# Nanobody variants against the UPF0102 protein SAMN02745221_01812

The nanobody covered a two-part surface on the bacterial UPF0102 protein SAMN02745221_01812: a helical stretch near the N-terminus, and a loop and strand near the C-terminus. Both mixed aromatic and aliphatic side chains with charged ones.

Target sequence: MKRELGRWGEKIASDYLMQKGYKILARNYYTRYGEIDIICQRDGILVLVEVKTRQNLHYGEPEEAVTTRKISHIRKAAAVYLNQTDVFYKEIRFDVISILLEEKRYEIKHIENAFY

Starting nanobody sequence: EVQLLESGGGLVQPGGSLRLSCAASGFNFSSYNMSWVRQAPGKGPEWVSGIASGSDETYYARSVKGRFTISRDNSKNTLYLQMNSLRAEDTAVYYCARIGFSPSSNDTDVGDIYRGQGTLVTVSS

Co-folded model of the target and the binder:
């Protein structure tokens, strides 16, 4: 069950990706192996995105890394998507978008090729 | 110039209701995601609710889900928060916020959260 703050962050991330020229293909793609937060495409590269959202009350709090188990689940979910889609792609990439909501601003870190 | 003017706050007893309004000007209101953020005395800001630019997607913090309803009227450039079943812990200054981007060529971008001066909600216990 995903918290509403995370869903709000995924909306922000989706709009950010569209502004950067990505086409959003799916949001909250559910499989028996887990969920892919955003599936998008730009320049023939299919990108599967994990979105992390937090409210920072203290400077310098470390961002949680994506665990090996989560990576395995995302890869399996990606395979499910690929077997069910006819979208053309020449390359697949796994990204992380980290959103930090601060008092008067928010920070988006888009980490391309965050894992393999 | 971006302006956000919150109103509708006041003193209310626990279990009561209030409706907050936020009048927006100086930007294309219908194109932006909007949110409510609150700040209780002595605490940092807390995200309360968000609404997408299309008005068809709404999001709520766990602490308010089921009690608060966010809405917008794009023809009036106005954001609303209907607050029902109010509790003492809802006491805070409530801010209307516009979520904007400041894109860059880097992997990290900074967005702006434009907010007004706020409207005080006091729930007496």
């Amino acid at each position: 069950m995903k918290r509403e703050l995370g869903r709000w962050g995924e909306k922000i991330a989706s709009d950010y990706l569209m502004q950067k020229g990505y086409k959003i293909l799916a949001r909250n793609y559910y499989t028996r192996y887990g969920e892919i937060d955003i599936i998008c495409q730009r320049d023939g590269i299919l990108v599967l995105v994990e979105v992390k959202t937090r409210q920072n009350l203290h400077y310098g709090e470390p961002e949680e890394a994506v665990t090996t188990r989560k990576i395995s689940h995302i890869r399996k979910a990606a395979a499910v998507y690929l077997n069910q889609t006819d979208v053309f792609y020449k390359e697949i990439r796994f990204d992380v978008i980290s959103i930090l909501l601060e008092e008067k601003r928010y920070e988006i870190k888009h980490i391309e090729n965050a894992f393999y | 110039e971006v302006q956000l003017l919150e109103s509708g706050g006041g003193l209310v007893q626990p279990g009561g209701s209030l409706r907050l309004s936020c009048a927006a000007s100086g930007f294309n209101f219908s194109s932006y995601n909007m949110s409510w953020v609150r700040q209780a005395p002595g605490k940092g800001p807390e995200w309360v609710s968000g609404i997408a630019s299309g008005s068809d997607e709404t999001y709520y913090a766990r602490s308010v889900k089921g009690r608060f309803t966010i809405s917008r009227d794009n023809s009036k450039n106005t954001l609303y928060l209907q607050m029902n079943s109010l509790r003492a812990e809802d006491t805070a200054v409530y801010y209307c916020a516009r979520i904007g981007f400041s894109p860059s060529s880097n992997d990290t971008d900074v967005g702006d959260i434009y907010r007004g001066q706020g409207t005080l909600v006091t729930v007496s216990s």

Nothing here was measured, and all structures and binding effects were predicted by computation. Numbering ran sequentially along each chain, without an antibody scheme. Each variant was built on and compared with the working design, the best one up to that point. Substitutions always refer to the binder.

## Ile51 to Leu and Asp109 to Thr

Ile51 in CDR2 grazed target Trp8. Asp109 in CDR3 lay against and hydrogen-bonded to target Tyr16, formed a salt bridge with Lys20 and paired backbones with Ile108. With Leu and Thr in their places, computed binding stayed level, and neither was kept.

Leu51 still grazed Trp8, while Thr109 only brushed target Tyr106. Binder Ala52 gained contact with target Lys11, and binder Glu57 lost its salt bridge to target Arg27. The Asp109 contacts seemed dispensable, although the other changes may have compensated.

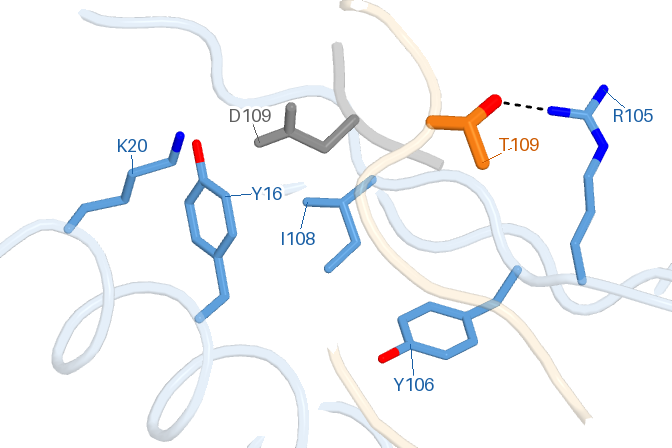
Asp109 (gray) to Thr (orange), with target Tyr16, Lys20, Arg105, Tyr106 and Ile108 in blue. Only one of the repeated predictions is pictured each time, with dashes for its possible hydrogen bonds; the text counts only contacts that most of the models share.

## Val110 to Ile

Val110 in CDR3 rested against target Arg105. Enlarging it to Ile made no appreciable difference to computed binding, so Val stayed. Ile110 reached target Glu107 as well, but an extra carbon between charged side chains probably offered little hydrophobic burial.

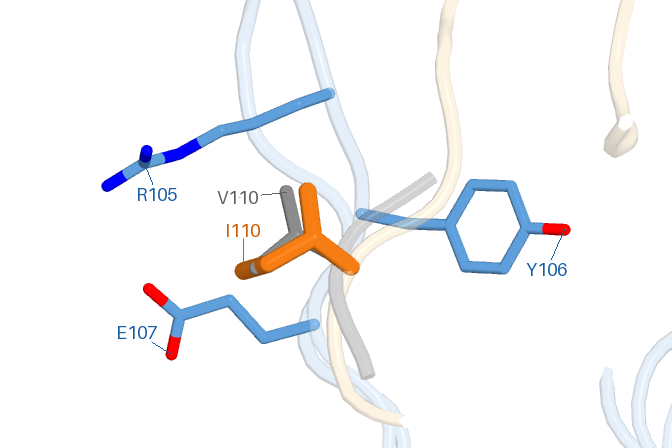
Val110 to Ile, with target Arg105, Tyr106 and Glu107.

## Asp107 to Glu

Asp107 in CDR3 shared a backbone hydrogen bond with target His110 and sat near the like-charged Glu112. Computed binding held steady with Glu, which was not adopted. The longer residue made no lasting target contact, so relief from repulsion may have offset the lost bond.

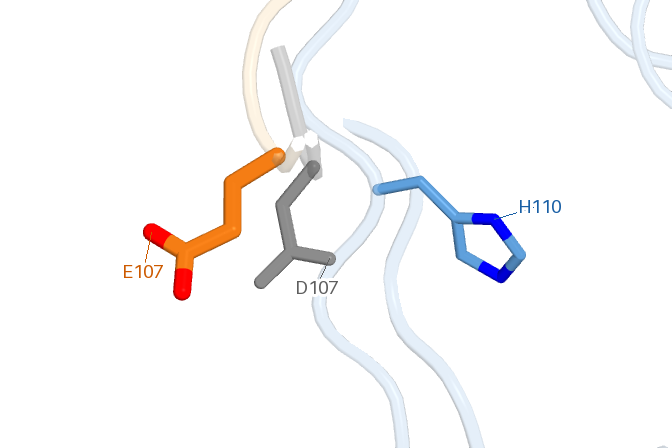
Asp107 to Glu, with target His110.

## Tyr59 to Glu

Tyr59 in CDR2 lay against Arg7 and Trp8 on the target helix. When Glu replaced it, computed binding went down sharply, and the variant was dropped. No reliable complex emerged, leaving its contacts unknown. A carboxylate was probably a poor substitute for a broad aromatic face, even with an arginine nearby.

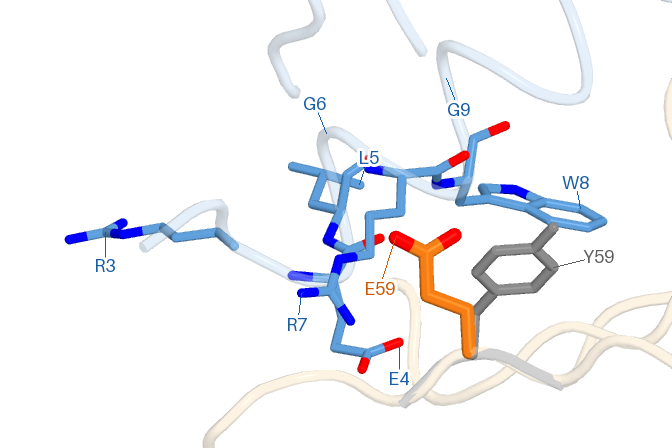
Tyr59 to Glu, laid onto the earlier design's pose, with target Arg3 through Gly9.

## Asn33 to Val

Asn33 in CDR1 contacted target Trp8 and hydrogen-bonded to Asp15. Val brought computed binding down, so Asn stayed. Val33 kept the Trp8 contact but had no side-chain donor for Asp15, which suggested that this hydrogen bond was useful.

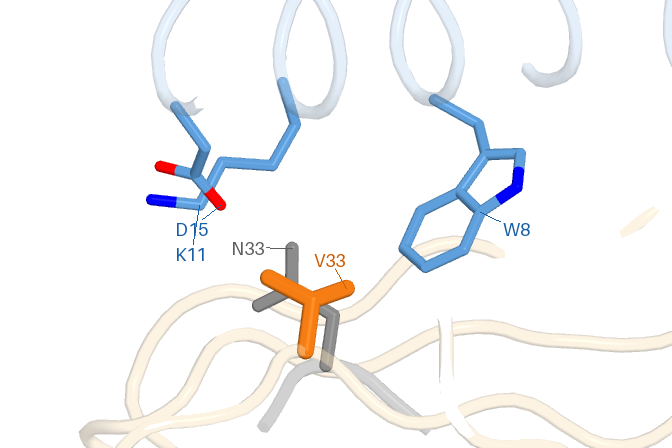
Asn33 to Val, with target Trp8, Lys11 and Asp15.

## Asp107 to Ile

Ile removed the charge of Asp107, which sat near target Glu112 and bonded to the backbone of His110. Computed binding was essentially unchanged, and the working design stood. Ile107 only skimmed target Ile108 and Lys109. With acidic and hydrophobic replacements both tolerated, this position appeared to contribute little.

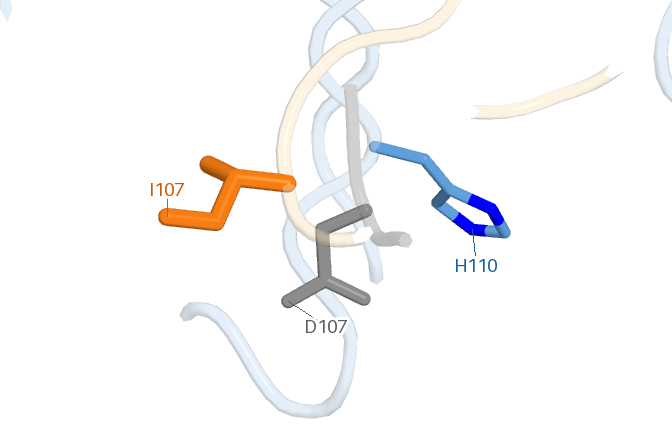
Asp107 to Ile, with target His110.

## Ser35 to Asn

Ser35 in CDR1 made only glancing contact with target Trp8. Asn sent computed binding far down and was discarded. The variant could not be placed on the target with confidence. Possibly the larger amide crowded the space beside Trp8 or disturbed neighboring binder residues.

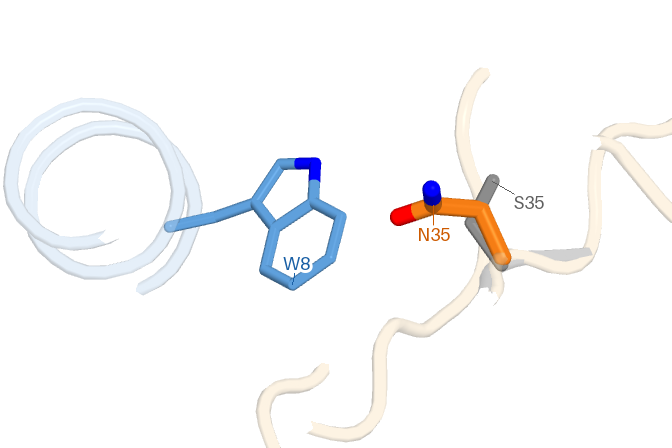
Ser35 to Asn, laid onto the earlier design's pose, with target Trp8.

## Asp109 to Asn

This substitution neutralized Asp109, the partner of target Tyr16, Lys20 and Ile108. Computed binding remained about the same, and Asp was retained. Asn109 kept the hydrogen bonds to Tyr16 and the Ile108 backbone, and leaned on Ile108. The Lys20 salt bridge disappeared, as it had with Thr, again suggesting that it was not essential.

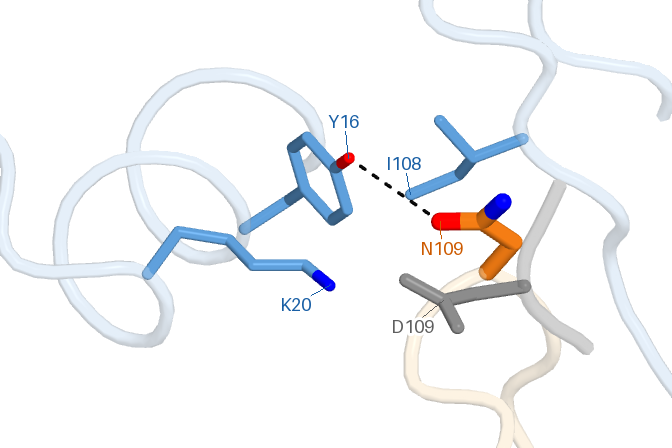
Asp109 to Asn, with target Tyr16, Lys20 and Ile108.

## Phe101 to Gln

Phe101 in CDR3 spanned both parts of the target site, touching Ile12, Asp15, Tyr16 and Gln19 on the helix and Tyr106 and Ile108 on the strand. With Gln, computed binding went up, and this variant became the working design.

Gln101 merely brushed target Gln19 and Tyr106, so the contacts did not explain the gain. One possibility was that accommodating the bulky ring had strained the loop.

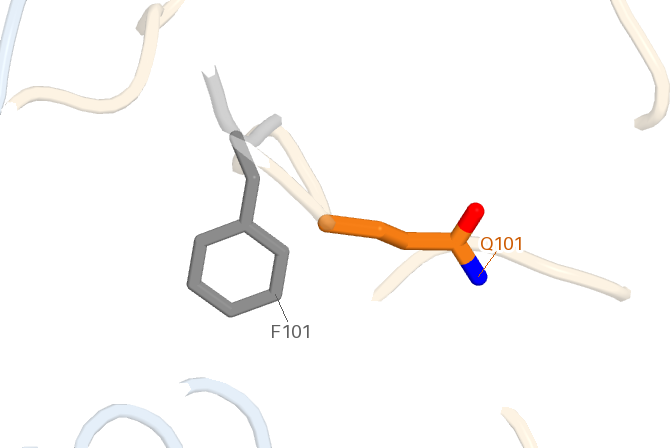
Phe101 to Gln, with the old binder laid onto the new pose and no target residue close enough to draw.

## Gly50 to Arg

Gly50 in CDR2 lay just within reach of target Trp8. Computed binding fell steeply with Arg, so Gly stayed. No dependable pose was obtained. A long, charged side chain probably could not fit where the target's indole ring approached the binder backbone.

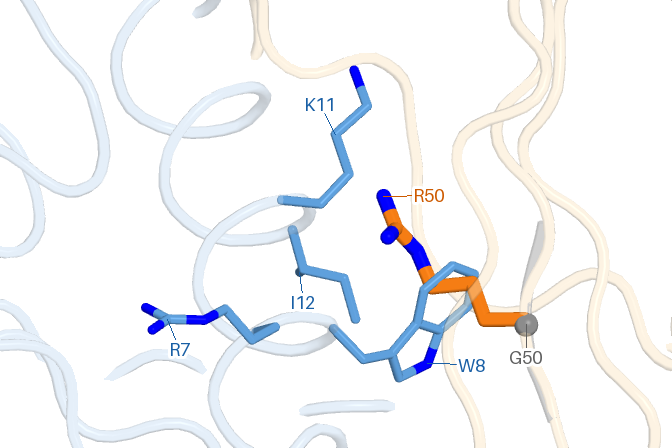
Gly50 to Arg, laid onto the earlier design's pose, with target Arg7, Trp8, Lys11 and Ile12.

## Thr58 to His and Ser105 to Asp

Neither Thr58 in CDR2 nor Ser105 in CDR3 had a persistent target contact. Together, His and Asp moved computed binding up, and both joined Gln101 in the working design.

His58 lightly touched target Glu4, as Asp105 did target Lys20. Binder Tyr59 gained contact with Glu4, and binder Ser102 gained a backbone hydrogen bond to target Tyr106. Better seating of the loops or attraction toward Lys20 may have helped, but neither substitution could be credited alone.

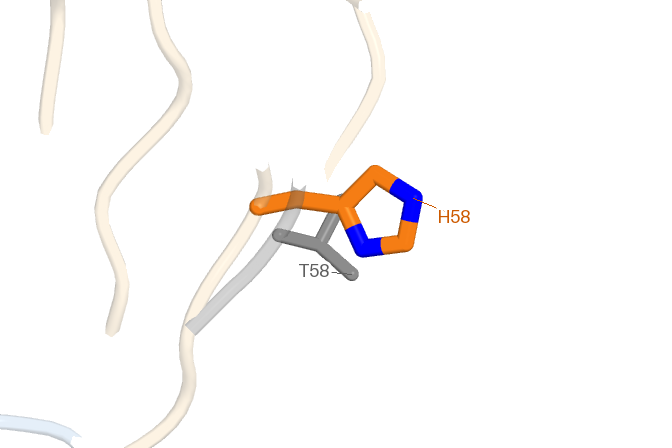
Thr58 to His, with no target residue close enough to draw.

## Gly50 to Ala and Val110 to Asn

Gly50 grazed target Trp8, and Val110 rested on target Arg105. The paired substitutions drove computed binding far down and were not kept.

Ala50 pressed against Trp8, while Asn110 contacted target Glu107 instead of Arg105. Binder Tyr59 lost target Glu4, and binder Ser102 lost backbone hydrogen bonds to target Gln19 and Tyr106. Crowding at position 50 would fit the earlier Arg result, although Asn110 could also have been responsible.

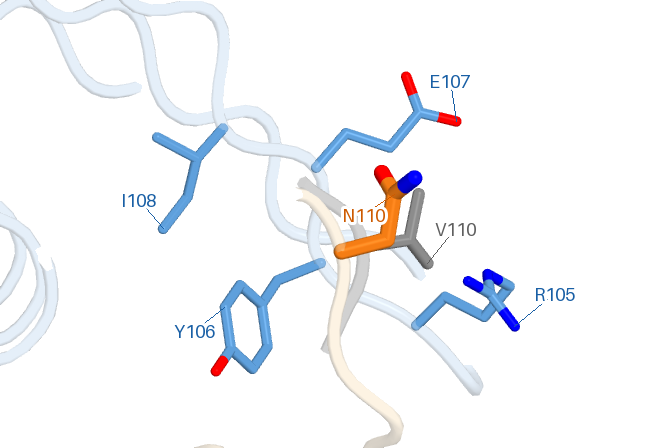
Val110 to Asn, with target Arg105, Tyr106, Glu107 and Ile108.

## His58 to Arg and Asp109 to Trp

His58 skimmed target Glu4, while Asp109 contacted target Tyr16, bridged to Lys20 and paired with the Ile108 backbone. Computed binding went down by a wide margin, leaving the working design as it was.

Arg58 still skimmed Glu4. Trp109 kept the backbone bond and lay against target Tyr16, Gln19 and Ile108, but the salt bridge vanished, as did the contact between binder Tyr59 and Glu4. Since Thr and Asn had shed that bridge without evident cost, the bulk of Trp or the change at position 58 seemed likelier causes.

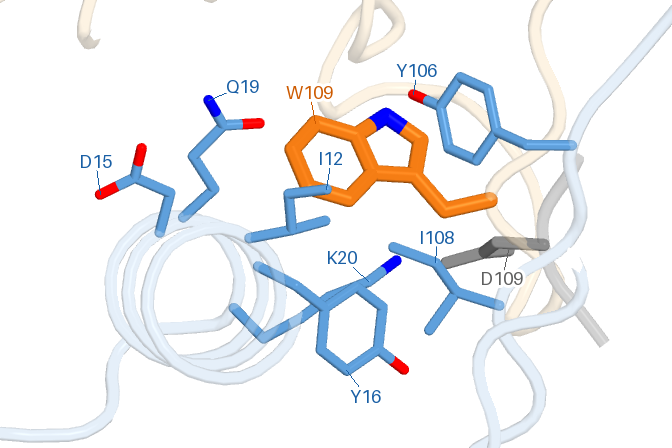
Asp109 to Trp, with target residues including Tyr16, Gln19, Lys20 and Ile108.

## Gln101 to Leu and Asp112 to Ser

In CDR3, Gln101 brushed target Gln19 and Tyr106, and Asp112 made faint contact with target Lys104, Arg105 and Tyr106. A large drop in computed binding followed, and the pair was set aside.

Leu101 settled against target Asp15 and Gln19, Ser112 kept the same faint contacts, and binder Tyr59 lost target Glu4. A hydrophobic residue at 101 may have been unfavorable, as Phe had suggested, or removing a negative charge near Lys104 and Arg105 may have cost attraction.

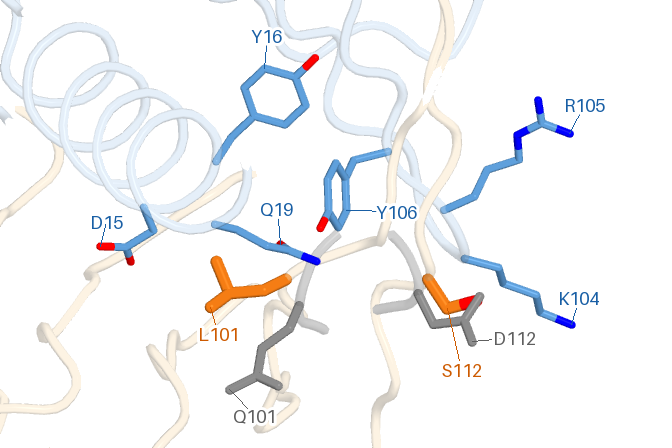
Gln101 to Leu and Asp112 to Ser, with target Asp15, Tyr16, Gln19, Lys104, Arg105 and Tyr106.

## Thr108 to Tyr

In the working design, Thr108 of CDR3 only grazed target Ile108 and Lys109. Computed binding went down with Tyr, so Thr remained. Tyr108 lay against target Glu107 and Lys109 and hydrogen-bonded to Glu107. These added contacts did not account for the decline.

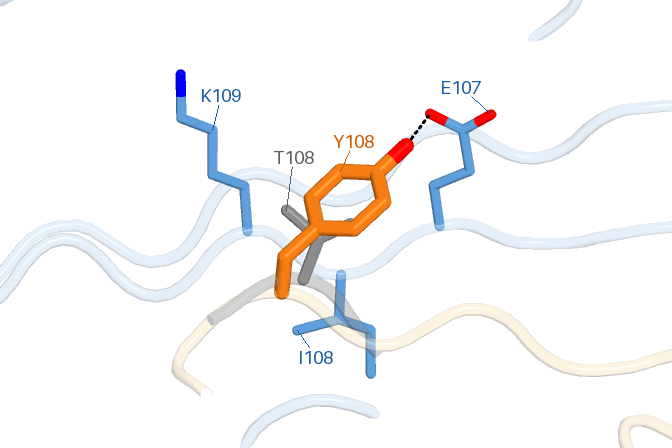
Thr108 to Tyr, with target Glu107, Ile108 and Lys109.

## Pro103 to Asn

Pro103 in CDR3 had a marginal contact with target Lys20. Exchanging it for Asn took computed binding up, and the substitution was carried forward. Asn103 had no consistent target contact, so the benefit was probably indirect. Releasing proline's backbone restriction may have let the loop settle more comfortably.

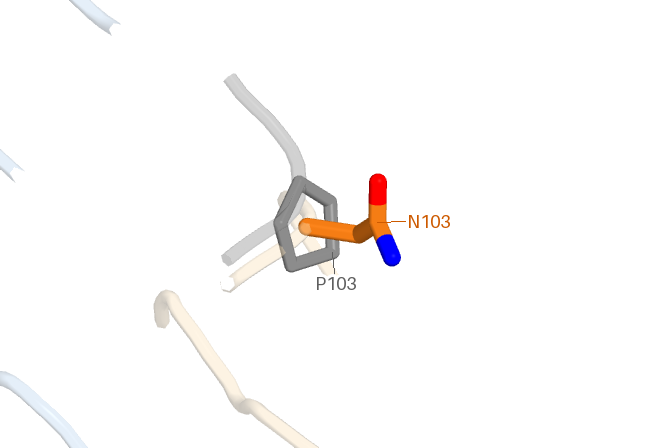
Pro103 to Asn, with no target residue close enough to draw.

## Tyr59 to Leu

Tyr59 now lay against target Glu4, Arg7 and Trp8. With Leu, computed binding went down substantially, and Tyr was kept. Leu59 held Arg7 and Trp8 but lost Glu4, while binder Gln101 made fuller contact with target Gln19. Together with the Glu variant, this suggested that the position needed the reach and flat ring of Tyr, beyond simple hydrophobicity.

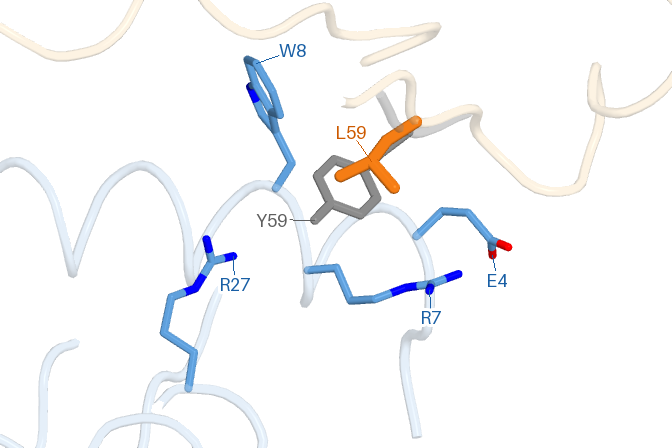
Tyr59 to Leu, with target Glu4, Arg7, Trp8 and Arg27.

## The resulting design

The best design combined Thr58 to His, Phe101 to Gln, Pro103 to Asn and Ser105 to Asp. Its computed binding was far above that of the start, and its interface was predicted with confidence.

Final sequence: EVQLLESGGGLVQPGGSLRLSCAASGFNFSSYNMSWVRQAPGKGPEWVSGIASGSDEHYYARSVKGRFTISRDNSKNTLYLQMNSLRAEDTAVYYCARIGQSNSDNDTDVGDIYRGQGTLVTVSS

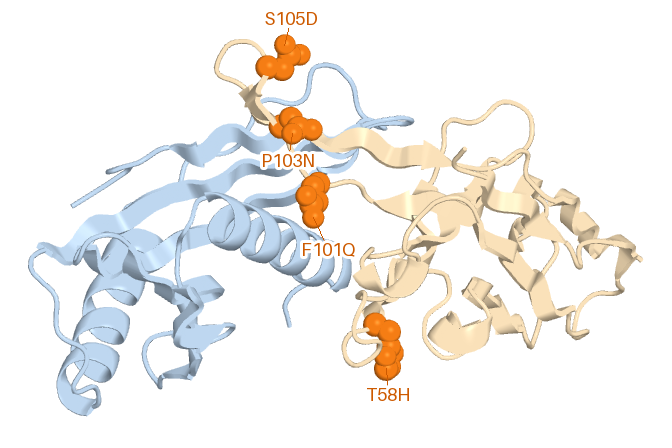
The final complex, with the target pale blue, the binder pale orange and side chains that differ from the start as orange spheres.

## What the predictions favored

On the helix, the predictions favored a close fit around target Trp8, supplied by binder Asn33, Trp47, Tyr59 and Ile99. They preferred aromatic Tyr at 59, a hydrogen-bond donor at 33 for target Asp15, and small residues at 35 and 50. Binder Glu57 and Lys65 added salt bridges to target Arg27 and Glu4, though neither was varied.

Along the target's strand and adjoining loop, binder Asp109, Gly111 and Ile113 paired backbones with Ile108, Tyr106 and Lys104, while binder Pro45 and Arg115 met target Glu103. Binder position 107 tolerated Glu or Ile, 109 accepted modest polar residues, and 110 accepted Val or Ile.

Elsewhere in CDR3, the predictions favored polar Gln101 and Asn103, along with Asp105 when paired with His58 in CDR2. They argued against crowding target Trp8, removing the ring at binder position 59, or placing bulky aromatics at 101 or 108 merely to add contacts.